The starting design was an 89-residue helical minibinder, modelled against a 4'-phosphopantetheinyl transferase domain-containing protein from Acidithiobacillus.

Target sequence: MPTLRPLQPMMLIGYDMQSLKEFKRKTALTRSLSVFTRQELNFCECRASAASSLAGIFCAKEAFIKAISSMHSTPAFMFTDIDVQHEPNGRPYLAIRSAISVFMSDQCLAADLSITHTADIAGAIVIVANKVMSNG

Starting binder: QDEELSKEEIEKLLRLFKEFLKKTSNSRMRRFLRMFIRAIEQGEINELEAAINYLESYLVIYEDYFDPDDPEIKRLRSIAKSYKERRRR

The binder rested mainly on its second and third helices. From helix 2, Arg28 formed a salt bridge with target Asp16, Arg31 lay against target Ile65 and Lys66, and Phe32 met target Phe79. From helix 3, Val60 covered target Ala28 and Leu29, while Ile61 sat among target Val35, Phe58 and Phe79. Binder Arg38, Glu44 and Tyr54 hydrogen-bonded to the backbone of the target loop running from Thr74 to Met78, and Ser57 to that of target Ser34.

All structures here are computed, and every outcome reflects a predicted interface rather than a measured affinity. Each step was compared with the parent sequence, meaning the best design up to that point.

## Step 1: Position 44

Glu44→Leu was predicted to be beneficial. In the loop between helices 2 and 3, the glutamate had hydrogen-bonded to the backbone of target Ala76. Leucine instead nestled against target Ala76, Phe77 and Met78, a nonpolar patch that probably suited it better. The binder also repositioned, bringing its Met35 onto the target while Tyr54 let go of target Phe77. Leu44 was carried forward.

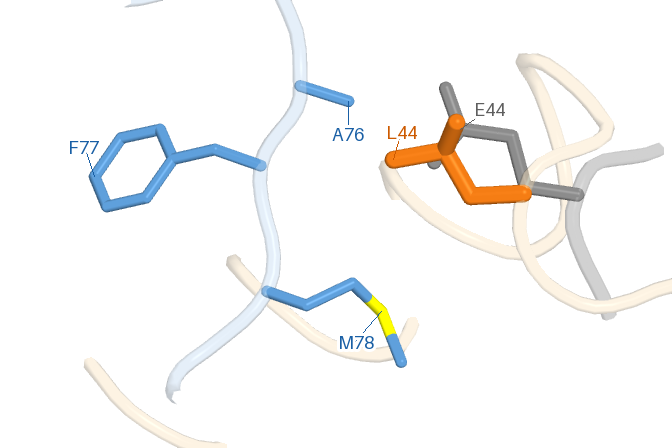
Glu44→Leu beside target Ala76, Phe77 and Met78, with the old binder overlaid on the new pose, the old side chain gray, the new one orange and target residues blue. Only one of the repeated predictions is pictured each time, with dashes for its possible hydrogen bonds; the text follows the consensus of the predictions, so the two can differ.

## Step 2: Position 31

Arg31→Lys ranked far worse. In the parent sequence, this helix 2 arginine lay along target Ile65 and Lys66 and formed a salt bridge with target Glu62, despite the like charge of Lys66 nearby. Lysine held none of these contacts, and the binder moved. Positive charge alone was evidently insufficient, perhaps because arginine's reach and broad, flat tip mattered.

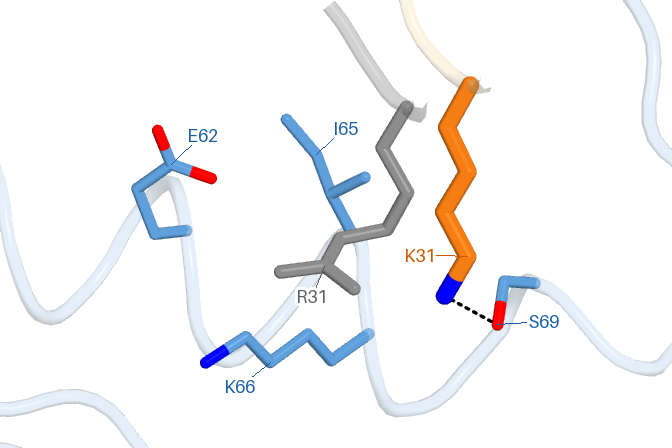
Arg31→Lys with target Glu62, Ile65, Lys66 and Ser69.

## Step 3: Position 54

Tyr54→Phe was predicted to be advantageous and entered the parent sequence. Both rings leaned on target Met78 from helix 3. The tyrosine hydroxyl had lost its backbone partner in step 1, so removing it may have spared the cost of burying an unpaired polar group. Nearby, binder Asn53 gained a hydrogen bond to the backbone of target Ser34.

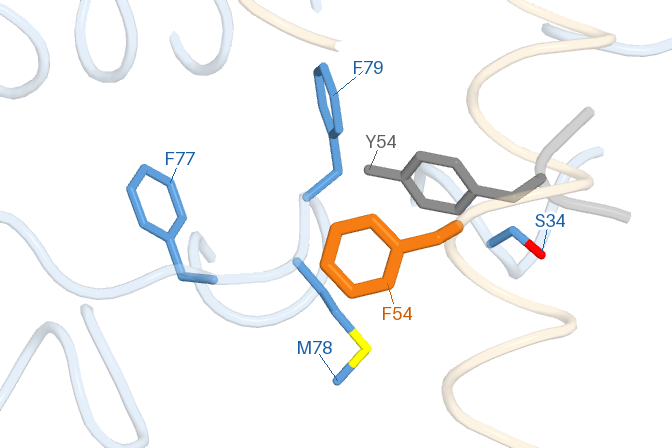
Tyr54→Phe with target Ser34, Phe77, Met78 and Phe79.

## Step 4: Positions 28, 31, 44 and 64

Arg28→His + Arg31→Leu + Leu44→Phe + Asp64→Gly ranked worse. His28 offered a hydrogen bond to target Asp16 where arginine had made salt bridges with both Asp16 and Glu62. Leu31 stayed against target Ile65 and Lys66, Phe44 added target Met78, and Gly64 gave up a marginal contact. The lost salt bridges, or a helix loosened by glycine, could be responsible, but neither was tested alone.

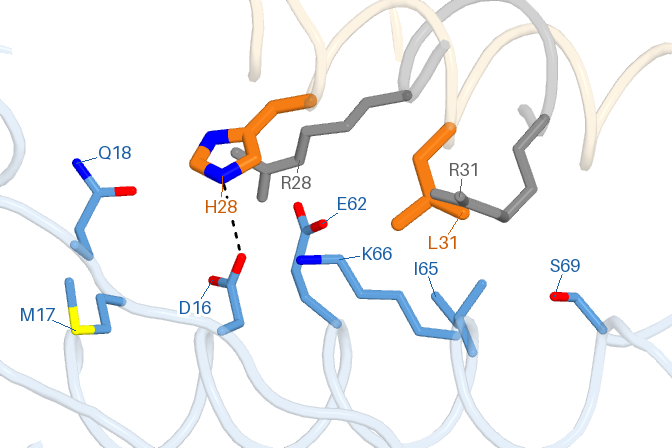
Arg28→His and Arg31→Leu with target Asp16, Glu62, Ile65 and Lys66.

## Step 5: Position 61

Ile61→Met was predicted to be deleterious. Methionine kept the isoleucine's partners, target Val35, Phe58 and Phe79, and a backbone hydrogen bond to target Lys26 appeared. The contacts therefore do not explain the decline, although a flexible chain may fill this hydrophobic site less snugly than a branched one.

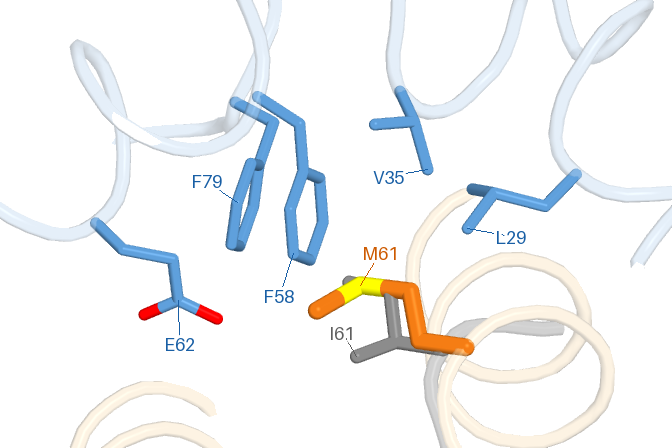
Ile61→Met with target Leu29, Val35, Phe58 and Phe79.

## Step 6: Position 39

Ala39→Leu was predicted to be severely damaging. The helix 2 alanine had only grazed target Ala76, and with leucine the complex could no longer be modelled reliably. There may be little room here for a larger side chain, whether against the target loop or within the binder.

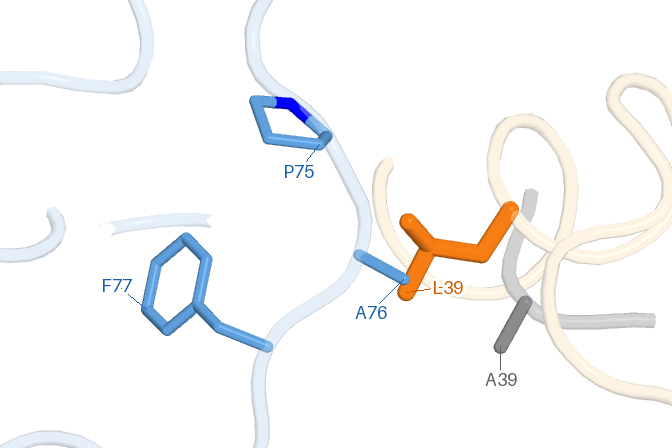
Ala39→Leu with target Pro75, Ala76 and Phe77.

## Step 7: Positions 35 and 53

Met35→Arg + Asn53→Lys ranked better, and both were retained. On helix 2, Met35 had touched target Ala76 and Phe77, whereas arginine lay against target Ile65 and hydrogen-bonded to the Phe77 backbone. On helix 3, Lys53 stayed against target Ser34 and Met78 but lost the asparagine's hydrogen bond. Both new side chains pair a nonpolar stalk with a polar tip, which may suit this mixed surface, but the credit cannot be divided.

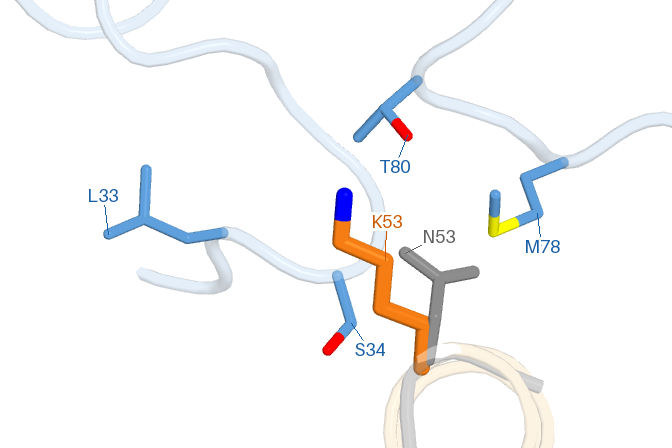
Asn53→Lys with target Leu33, Ser34, Met78 and Thr80.

## Step 8: Position 56

Glu56→Asp was predicted to be neutral. The helix 3 glutamate had merely brushed target Ser34, while the shorter aspartate sat against it and formed a hydrogen bond. Such a bond may gain little when it replaces one to water. The parent sequence kept Glu56.

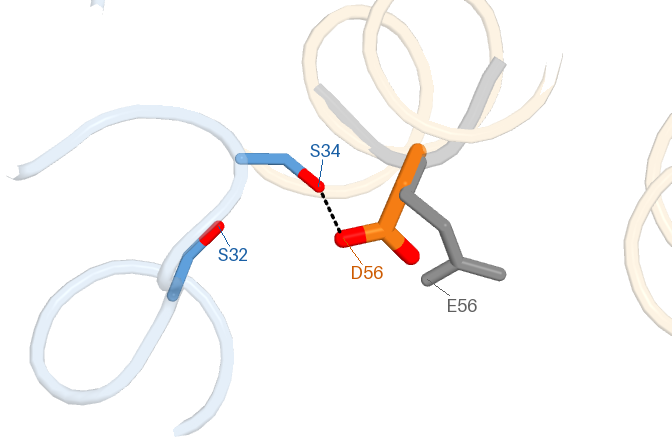
Glu56→Asp with target Ser32 and Ser34.

## Step 9: Position 44

With Leu44→Ile, the design ranked worse. Both isomers touched target Ala76, so the contacts give no clear reason. Isoleucine branches closer to the backbone, which might fit this binder loop less comfortably.

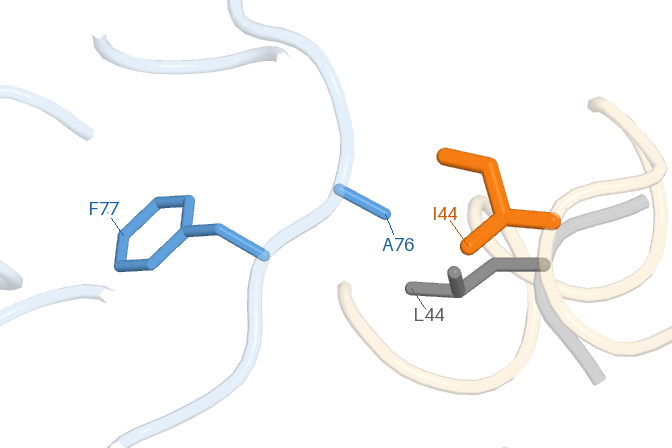
Leu44→Ile with target Ala76 and Phe77.

## Step 10: Position 57

Ser57→Thr was predicted to be strongly deleterious. The helix 3 serine had rested against target Ser34. Threonine hydrogen-bonded to that residue's side chain and backbone and also reached target Phe79, so the result did not follow from lost contacts. The extra methyl group may have crowded a closely fitted spot.

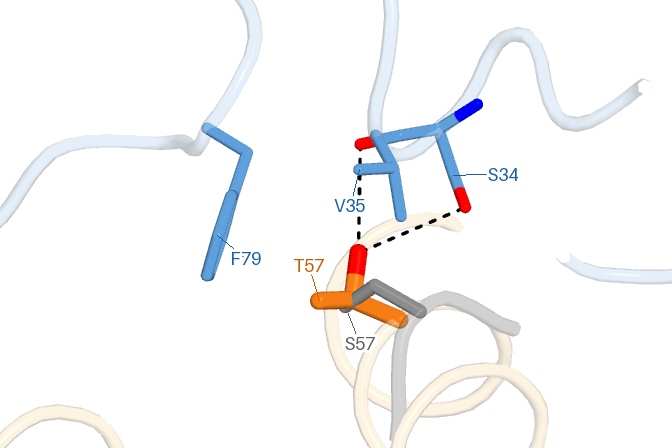
Ser57→Thr with target Ser34, Val35 and Phe79.

## Step 11: Positions 42 and 63

Gln42→His + Glu63→Ala ranked much worse. Gln42, on helix 2, had lain over target Pro75 and Ala76 and hydrogen-bonded to the Ala76 backbone, and histidine did neither. Glu63, on helix 3, had only skimmed target Ala28 before alanine withdrew from it. Losing the glutamine's hold on the loop seems the likelier cause, though the pair was not separated.

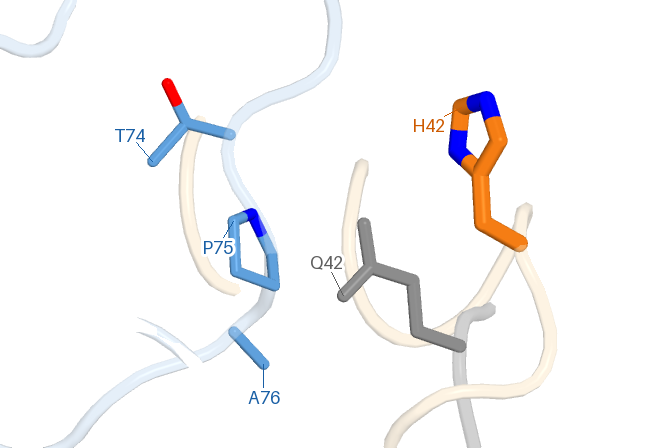
Gln42→His with target Thr74, Pro75 and Ala76.

## Step 12: Positions 17, 44, 54 and 80

Phe17→Ala + Leu44→Phe + Phe54→Trp + Ala80→Tyr was predicted to be beneficial, and all four passed into the parent sequence. Binder positions 17 and 80 stayed clear of the target. Phe44 extended its contact from target Ala76 to Met78, and Trp54 from target Met78 to Phe77. Binder Glu56 also gained hydrogen bonds to target Ser32 and Ser34. Larger rings plausibly covered the nonpolar loop more fully, but no substitution was isolated, and Phe44 had also been part of the lower-ranked combination in step 4.

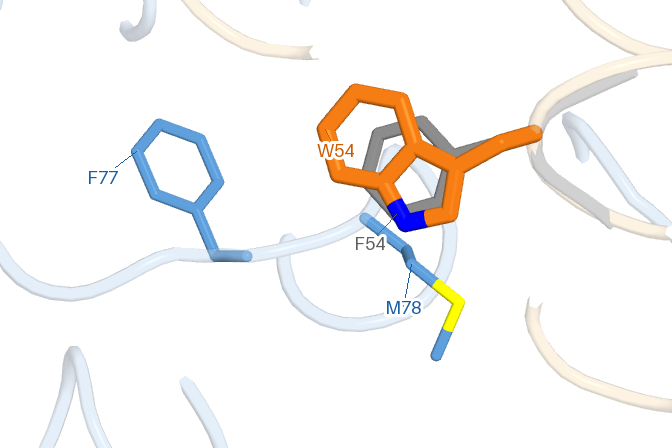
Phe54→Trp with target Phe77 and Met78.

## Step 13: Position 56

Glu56→Asp, tried on the new parent sequence, was predicted to be tolerated, with no real gain. Either acid sat against target Ser34 and hydrogen-bonded to it and to target Ser32, suggesting that these serines could accommodate both chain lengths. Glu56 remained.

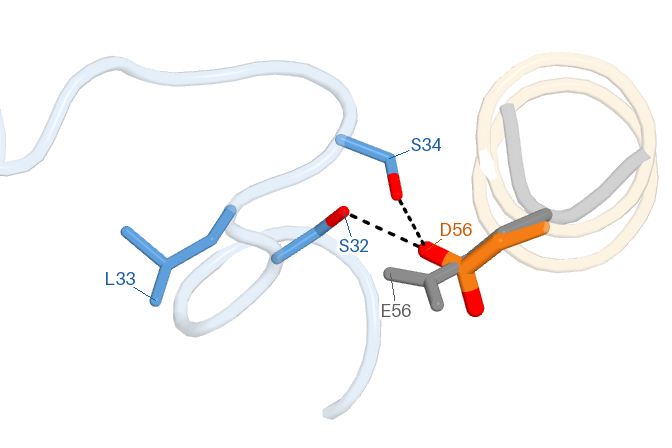
Glu56→Asp with target Ser32, Leu33 and Ser34.

## Step 14: Positions 35, 38, 53 and 56

Arg35→Ile + Arg38→Thr + Lys53→Ser + Glu56→Ser ranked far below the parent sequence. No dependable binding arrangement emerged. The arginines had bonded to the backbone of target Phe77 and Thr74, Lys53 had spanned target Ser34 and Met78, and Glu56 had engaged target Ser32 and Ser34. Shortening all four probably left both target loops out of reach, though the share of each is unknown.

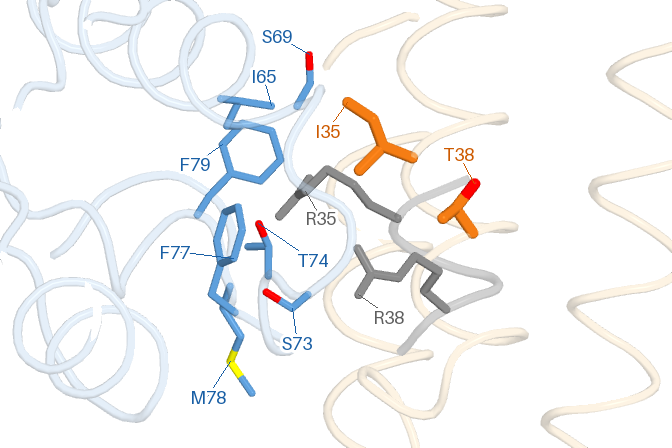
Arg35→Ile and Arg38→Thr with target Ile65, Thr74, Phe77 and Met78.

## Step 15: Position 45

Ile45→Val was predicted to be neutral and was not kept. Although next to binder Phe44 in the loop, neither side chain engaged the target consistently, which probably explains why trimming a methyl group mattered so little.

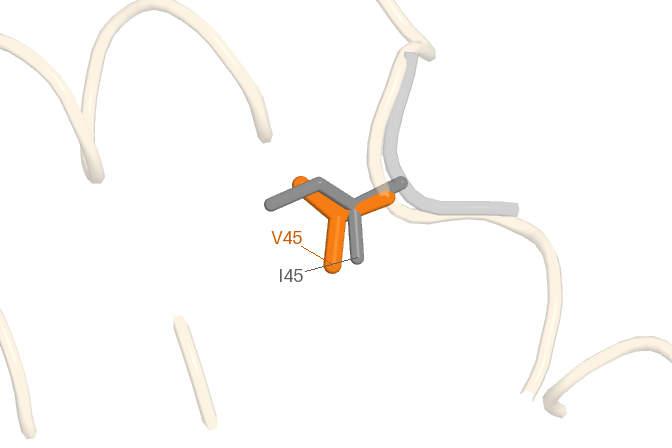
Ile45→Val, with no target residue near enough to be drawn.

## Step 16: Positions 4, 35, 38 and 47

Glu4→Pro + Arg35→Met + Arg38→Lys + Glu47→Asn ranked about level with the parent sequence, which stayed in place. Binder loop positions 4 and 47 were off the interface. Met35 lost the arginine's backbone hydrogen bond and its contact with target Ile65, but lay against target Ala76 and Phe77. Lys38 kept the bond to the target Thr74 backbone and added others to the Thr74 side chain and the target His72 backbone. Gains and losses may have cancelled.

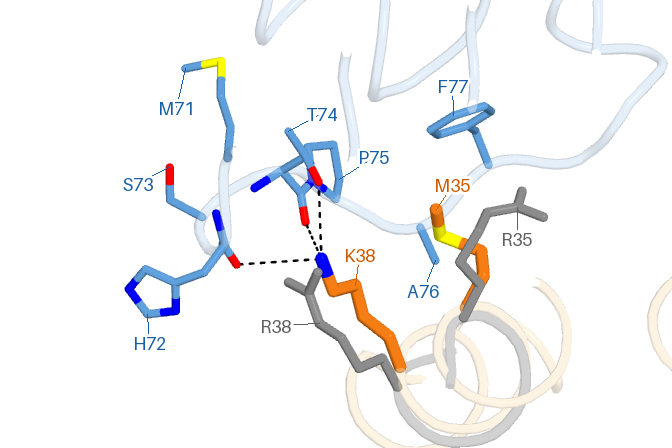
Arg35→Met and Arg38→Lys with target His72, Thr74, Ala76 and Phe77.

## Step 17: Positions 28, 35, 54 and 61

Arg28→Lys + Arg35→Tyr + Trp54→Ile + Ile61→Leu was predicted to be highly damaging. Lys28 preserved the salt bridge with target Asp16, and Leu61 kept its hydrophobic partners while adding target Leu29. However, Tyr35 lost target Ile65 and the bond to the Phe77 backbone, and Ile54 no longer reached target Phe77. A looser hold around Phe77 is one possible cause among these simultaneous changes.

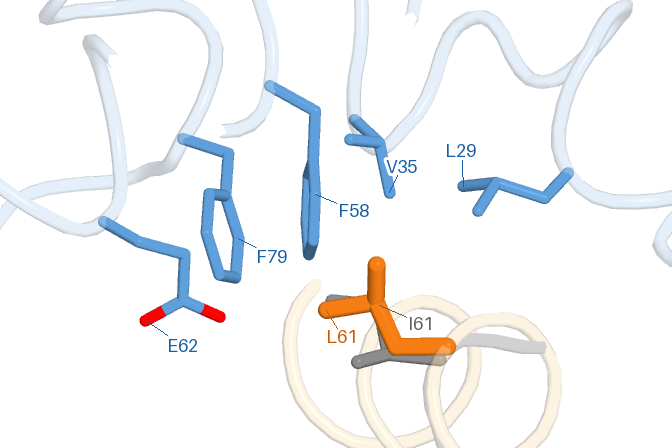
Ile61→Leu with target Leu29, Val35, Phe58 and Phe79.

## Step 18: Positions 60 and 61

Val60→Ala + Ile61→Gln ranked far worse. Ala60 fell short of target Ala28 and Leu29, and Gln61 left target Val35, Phe58 and Phe79, touching only Leu29. The binder settled differently, losing contacts from its Gln42, Lys53 and Trp54. Shrinking one hydrophobic side chain and making its neighbor polar probably undid the anchoring of helix 3.

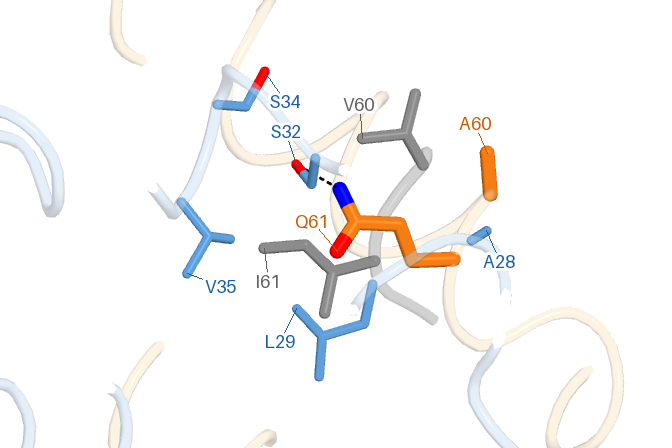
Val60→Ala and Ile61→Gln with target Ala28, Leu29 and Val35, the old binder overlaid on the new pose.

## Step 19: Position 57

The prediction for Ser57→His was strongly deleterious. In this parent sequence, the serine hydrogen-bonded to the backbone of target Ser34. Histidine lost that bond and pressed against target Phe79, while the binder was displaced and its Phe32 lost contact with Phe79. Together with the threonine result, this suggested a site too tight for more bulk.

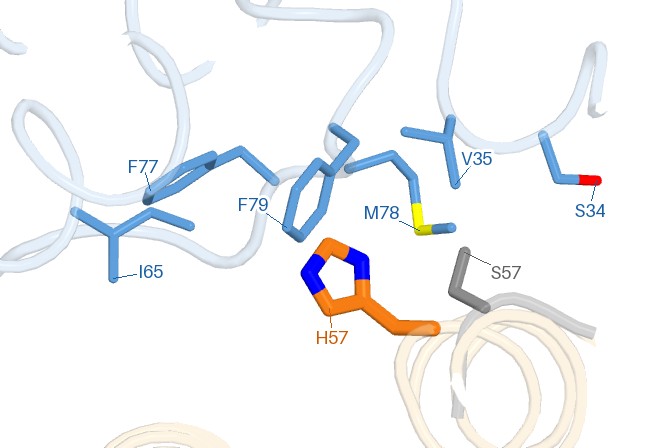
Ser57→His with target Ser34, Val35 and Phe79.

## What the target wants

The best design was the one from step 12, which ranked far better than the start and had a confidently predicted interface. It carried Phe17→Ala + Met35→Arg + Glu44→Phe + Asn53→Lys + Tyr54→Trp + Ala80→Tyr.

Final binder: QDEELSKEEIEKLLRLAKEFLKKTSNSRMRRFLRRFIRAIEQGFINELEAAIKWLESYLVIYEDYFDPDDPEIKRLRSIYKSYKERRRR

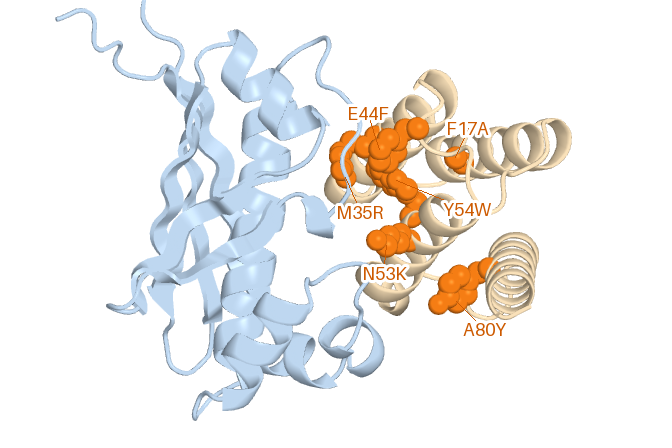
The final complex, with the target pale blue, the binder pale orange and side chains that differ from the start shown as orange spheres.

The predictions favor hydrophobic coverage of two patches. At one, binder Val60 and Ile61, joined by Phe32, met target Ala28, Leu29, Val35, Phe58 and Phe79, with isoleucine preferred over methionine at 61. At the other, target Ala76, Phe77 and Met78 suited nonpolar groups at binder positions 44 and 54. Leucine outranked glutamate and isoleucine at 44, phenylalanine outranked tyrosine at 54, and the best combination carried Phe44 and Trp54.

Around these patches, the predictions favor long polar side chains. Binder Arg28 paired with target Asp16, and Arg31, which lysine replaced poorly, lay along target Ile65 and Lys66. Binder Arg35, Arg38 and Gln42 bonded to the exposed backbone between target Thr74 and Phe77, although Met35 and Lys38 were tolerated together. Binder Lys53 spanned target Ser34 and Met78, and either acid served at 56 beside target Ser32 and Ser34.

Finally, the predictions favor keeping binder Ala39 and Ser57 small, since each larger replacement ranked far worse. They also argue against stripping hydrophobic bulk from positions 60 and 61 together, or shortening several loop-contacting side chains at once.